Side-chain changes in a nanobody against a bacterial cache domain

The target is a bacterial cache domain-containing protein.

Target sequence: MNKAADLINRKGKEAFQEFRVKGSEWFHGTTYLFVYDMNSKVLLNPAFPAREGTMVTGQKDANGKLFHDALIETAADKGSGWVDYMFPKPGQSTPSHKWTYVKSVKIDGEAGLVGSGFYPD

Starting nanobody, numbered sequentially rather than by an antibody scheme: QVQLQESGGGLVQAGGSLRLSCVASGRTDDLEYFVWFRQAPGKERKFVAAIAEESAGYAESVKGRFTISRDNAKNTVHLQMNSLKPEDTAVYYCHSTAGLGRYEYWGKGTQVTVSS

All structures and changes in binding described here are computed predictions, unconfirmed by measurement.

The first variant, E53W+S55W, alters CDR2 of the starting binder, our initial template. Glu53 forms a salt bridge with target Lys103 and a hydrogen bond with target Asn2, while the Ser55 backbone bonds to target Trp82. The pair is predicted to reduce binding greatly. No reliable complex emerges, perhaps because tryptophan cannot replace the salt bridge or because two large rings crowd the site.

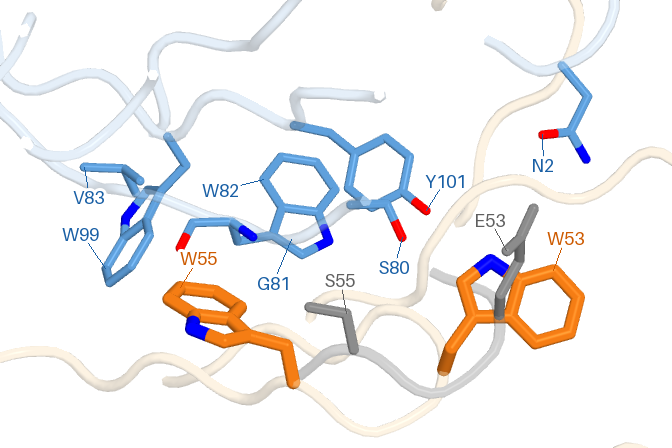
E53W+S55W near target Asn2, Trp82 and Tyr101, with old side chains gray, new ones orange and target residues blue. The close-ups each come from a single predicted structure, whose polar contacts are dashed; some don't hold up in repeat predictions, and the text doesn't count them.

A56W+R102Y changes CDR2 Ala56, which grazes target Trp82, and CDR3 Arg102, which lies against target His28 and hydrogen-bonds to the target backbone at Gly23 and Ser24. According to the model, this variant likely diminishes binding. Trp56 adds little contact. Tyr102 meets target Ser24, Glu25 and His28, bonding to the latter through the backbone, but arginine's bonds vanish, as do backbone bonds from binder Ser55 and Gly99. The new contacts apparently fail to compensate.

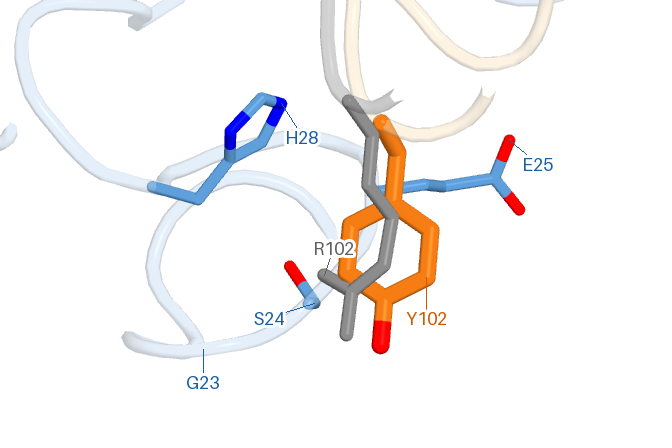
R102Y beside target Gly23, Ser24, Glu25 and His28.

In E32D+L100F, CDR1 Glu32 starts out only brushing target Met1. CDR3 Leu100 rests against target Met1, Trp26 and Leu33, with backbone bonds to His28 and Thr31. The variant is expected to stick about as tightly as the template. Asp32 makes no lasting contact, while Phe100 touches target Glu25, Trp26, Thr31, Leu33 and Ser116. This broader packing may offset lost backbone bonds from binder position 100 to target Thr31 and from binder Gly99 to target His28.

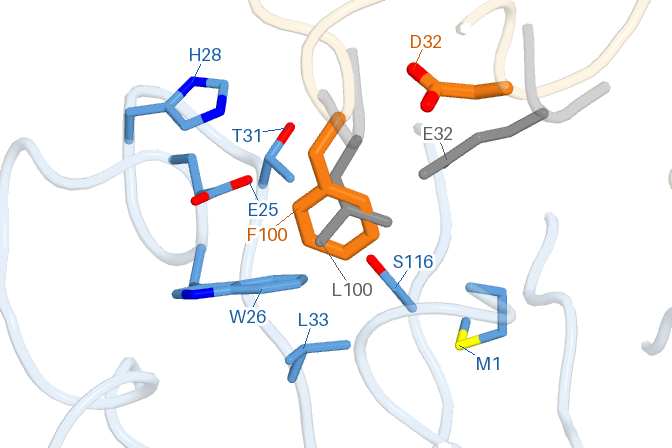
E32D+L100F with target Met1, Trp26, Leu33 and Ser116.

L100F alone isolates the replacement of the leucine lying against target Met1, Trp26 and Leu33. In prediction, it roughly matches the template. The ring contacts target Glu25, Trp26, Thr31 and Leu33, and the backbone still bonds to His28. This patch seems to accept either hydrophobic side chain without rewarding extra size.

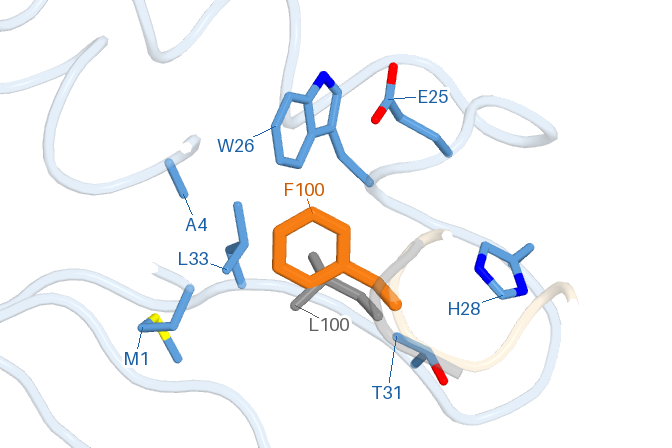
L100F among target Glu25, Trp26, Thr31 and Leu33.

Consider E32R+G101D, which reverses the binder's charge near target Met1 and replaces a CDR3 glycine that skims target His28. Predicted binding worsens sharply, and the model finds no dependable arrangement of the two proteins. Losing glycine's flexibility could distort CDR3, but the charge reversal could equally be responsible.

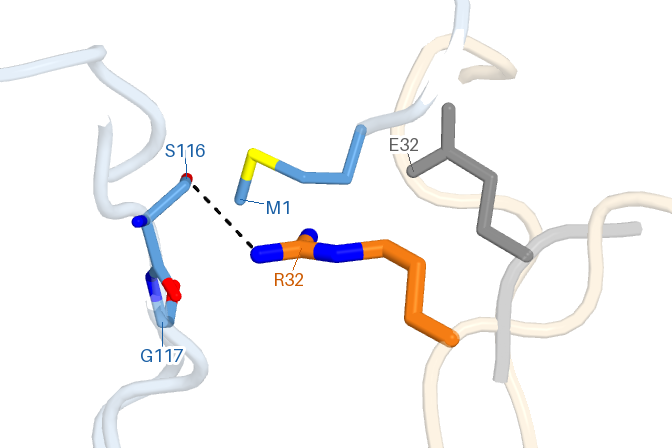
E32R near target Met1, Ser116 and Gly117.

L100H puts a polar ring where leucine meets target Met1, Trp26 and Leu33. With this change, binding would probably be compromised. His100 touches target Glu25 and Trp26 but misses Leu33, and binder Arg102 no longer lies against target His28. Since phenylalanine is tolerated, the likely problem is polarity rather than ring shape.

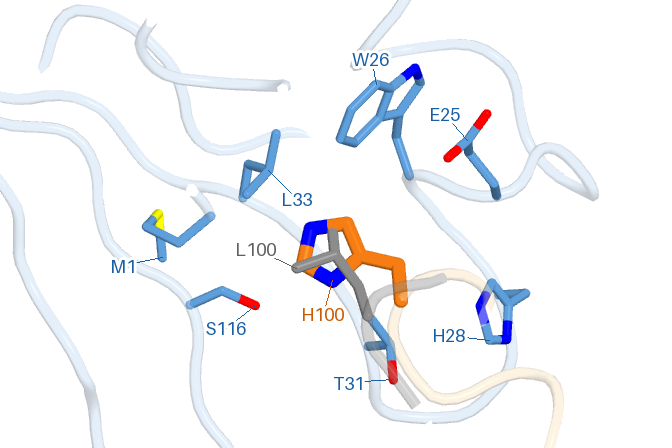
L100H near target Glu25, Trp26 and Leu33.

Y33H+S55P replaces CDR1 Tyr33, which sits against target Trp82 and Phe118, and Ser55, with its backbone bond to target Trp82. In this binder, the pair is predicted to reduce binding severely. No credible complex is obtained. Histidine is less suited to hydrophobic packing, and proline restricts the backbone and lacks an amide hydrogen, so either could be at fault.

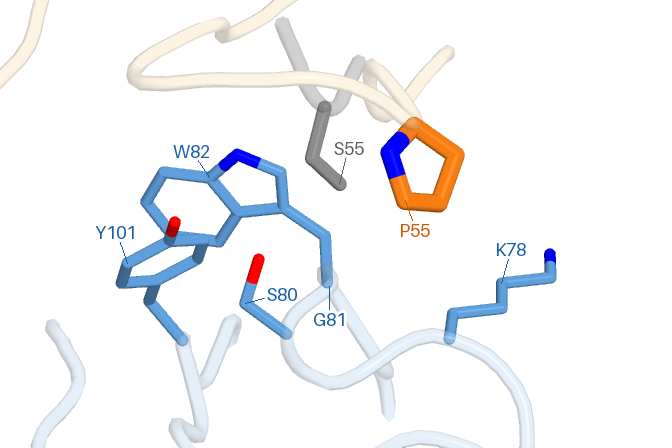
S55P overlaid on the template's pose, near target Ser80, Gly81, Trp82 and Tyr101.

S55K+G57D puts charges in CDR2, at the serine bonded to target Trp82 and at a glycine lightly touching target Trp82 and Trp99. The model suggests that binding is greatly diminished, and it cannot place the binder with confidence. Aspartate may be poorly accommodated against two tryptophans, although lysine's contribution cannot be separated.

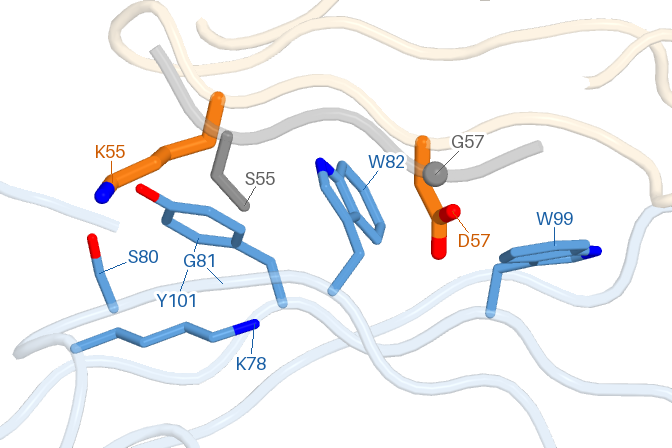
S55K+G57D near target Lys78, Trp82, Trp99 and Tyr101.

S55V changes only the serine whose backbone bonds to target Trp82. The binder is expected to hold the target much as before. Val55 keeps that bond and adds contact with target Tyr101, while binder Leu100 loses touch with target Met1. Serine's hydroxyl therefore appears dispensable.

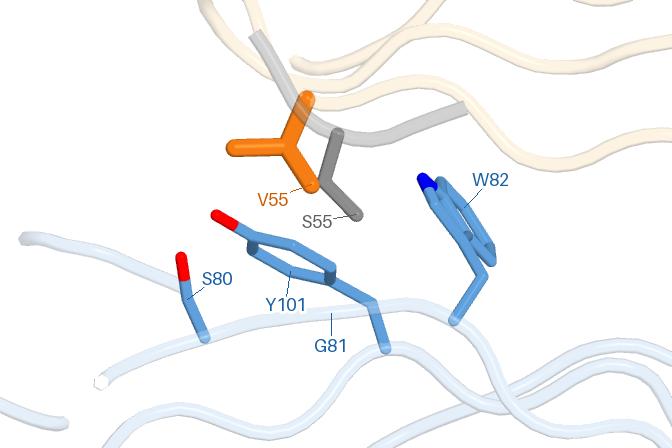
S55V beside target Ser80, Gly81, Trp82 and Tyr101.

S55D+R102T combines another change at that serine with shortening of the arginine that reaches target Gly23, Ser24 and His28. It outperforms the template in predicted binding and becomes the new template. Asp55 keeps the backbone bond, nestles against target Ser80, Gly81 and Tyr101, and hydrogen-bonds to Ser80 and Tyr101. Thr102 bonds to target His28, although binder Gly99 loses its bond there. A short carboxylate suits the two target hydroxyls, but neither change is tested alone, so the credit belongs to the pair.

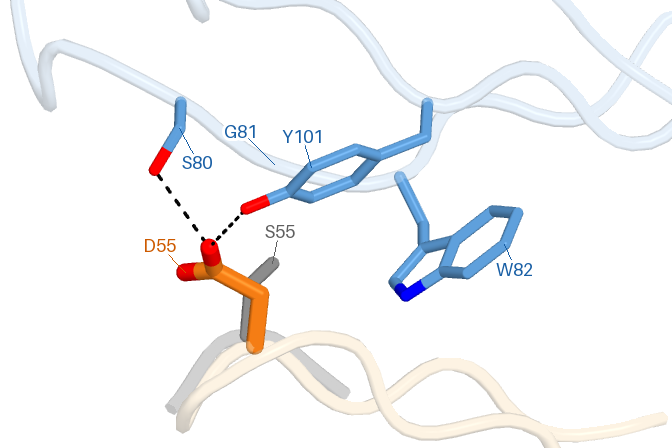
S55D with target Ser80, Gly81, Trp82 and Tyr101.

Now take L100G, which removes the side chain resting on target Trp26 and Leu33. Computed binding becomes much worse. Gly100 retains only a backbone bond to target His28. Together with the phenylalanine and histidine variants, this suggests that the position needs a substantial nonpolar side chain; glycine may also loosen the loop.

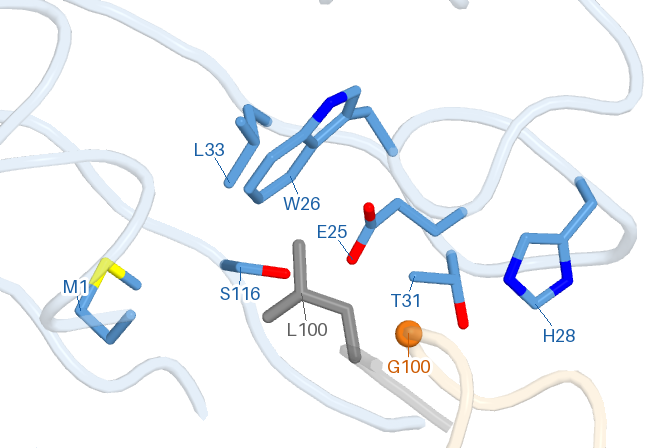
L100G near target Trp26, His28, Thr31 and Leu33.

A50V enlarges a CDR2 alanine that contacts only target Trp82. Binding would probably be greatly improved, and this variant becomes the template. Val50 reaches target Trp82, Trp99 and Phe118 together. Binder Gly99 regains its bond to target His28, while binder Glu32 loses one to target Met1. Valine's two extra methyl groups likely fill space among the three aromatic rings, burying more nonpolar surface.

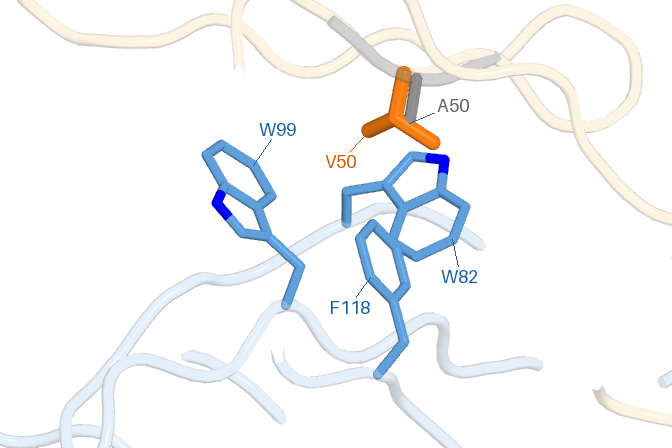
A50V among target Trp82, Trp99 and Phe118.

I51W+G101D alters two binder residues with only glancing contacts, CDR2 Ile51 at target Trp82 and Gly101 at target His28. The pair is predicted to reduce binding markedly. Trp51 remains peripheral, and Asp101 meets target Thr31. Binder Asp55 loses target Ser80 and bonds differently to Trp82, while binder Glu32 and Glu53 gain contacts. These shifts may reflect a disturbed fit. Both variants containing G101D fare badly, though neither isolates it.

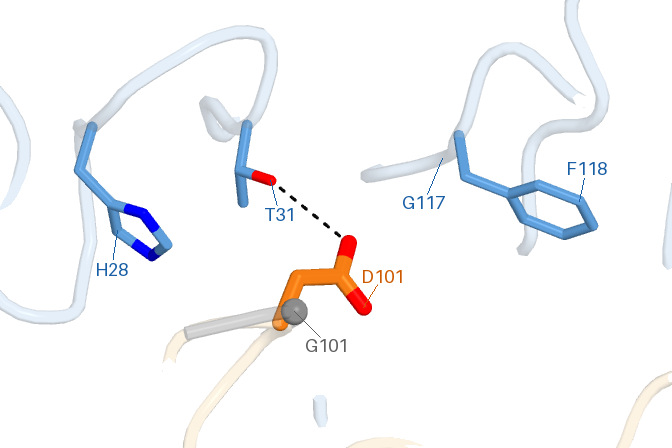
G101D near target His28, Thr31 and Phe118.

G57V adds a branched side chain where glycine just reaches target Trp82 and Trp99. The model indicates that it likely diminishes binding a great deal. Val57 does press against both rings, but three contacts disappear: binder Phe37 with target Pro120, binder Val50 with target Trp99, and the packing of binder Asp55 against target Ser80. Valine seems to act as a wedge here, displacing more useful contacts.

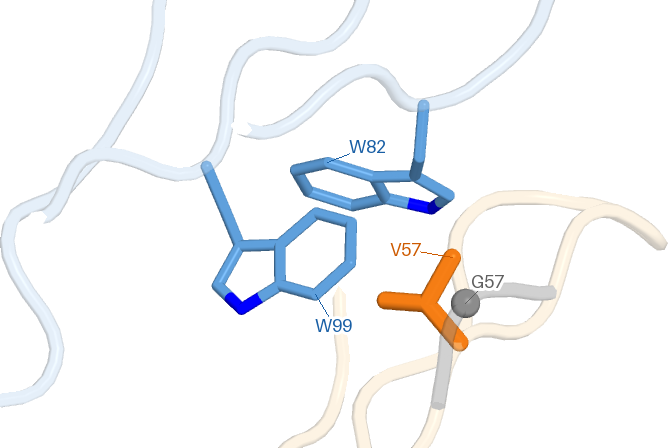
G57V against target Trp82 and Trp99.

Y58K replaces a CDR2 tyrosine that has only marginal contact with target Trp99. The binder is expected to stick about as tightly as before. Lys58 is equally marginal, suggesting that this side chain contributes little to the interface.

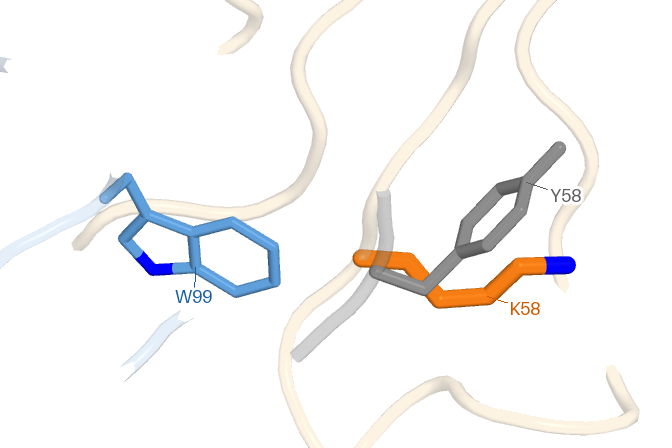
Y58K near target Trp99.

Y33M+Y58Q replaces that same outlying tyrosine along with the one lying against target Trp82 and Phe118. Predicted binding stays level with the template. Met33 preserves both contacts, and Gln58 only brushes target Trp99. A flexible nonpolar chain can apparently stand in for the ring at binder position 33.

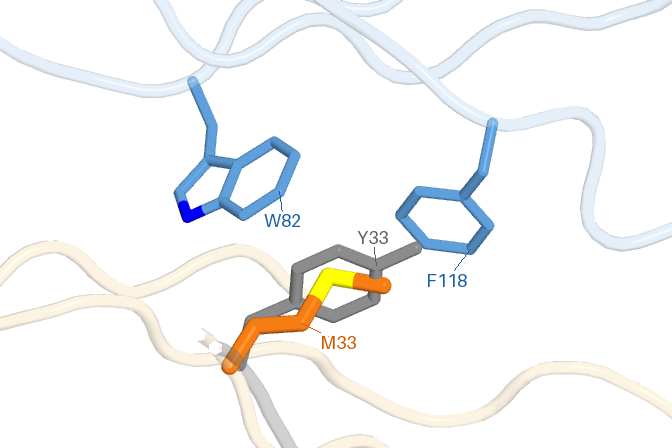
Y33M beside target Trp82 and Phe118.

The best design overall carries A50V+S55D+R102T. It is predicted to bind far better than the starting nanobody, with a confidently modelled interface.

Final sequence: QVQLQESGGGLVQAGGSLRLSCVASGRTDDLEYFVWFRQAPGKERKFVAVIAEEDAGYAESVKGRFTISRDNAKNTVHLQMNSLKPEDTAVYYCHSTAGLGTYEYWGKGTQVTVSS

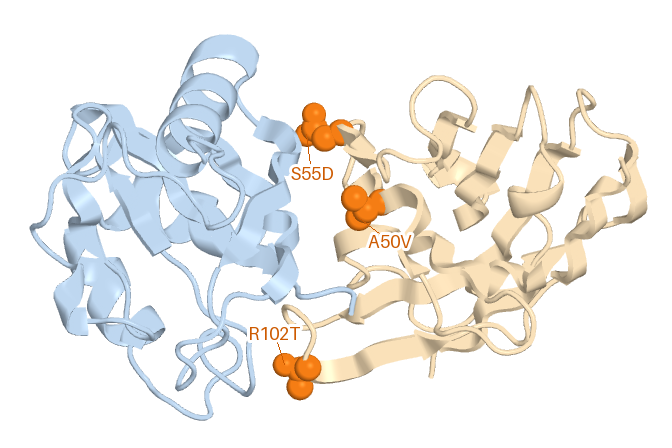
The final complex, with the target pale blue, the binder pale orange and the changed side chains as orange spheres.

The predictions favor close hydrophobic cover of target Trp82, Trp99, Phe118 and Pro120, supplied by binder Tyr33, Val35, Val50 and Ala52 together with framework Phe37 and Phe47. Valine at binder position 50 gives the clearest single gain, and methionine appears acceptable at 33. The second patch, target Trp26 and Leu33, calls for leucine or phenylalanine at binder position 100.

Around these patches, the favored design uses polar partners: binder Glu53 for target Asn2 and Lys103, binder Asp55 for target Ser80 and Tyr101, and binder Thr102 and the Gly99 backbone for target His28. Binder position 58 tolerates varied side chains.

The predictions argue against bulk at binder Gly57 and against glycine or histidine at binder position 100. Less certainly, because the changes come in pairs, they discourage aspartate at binder position 101 and tryptophan, lysine or proline at 55. Added contact appears useful only when it leaves the surrounding fit intact.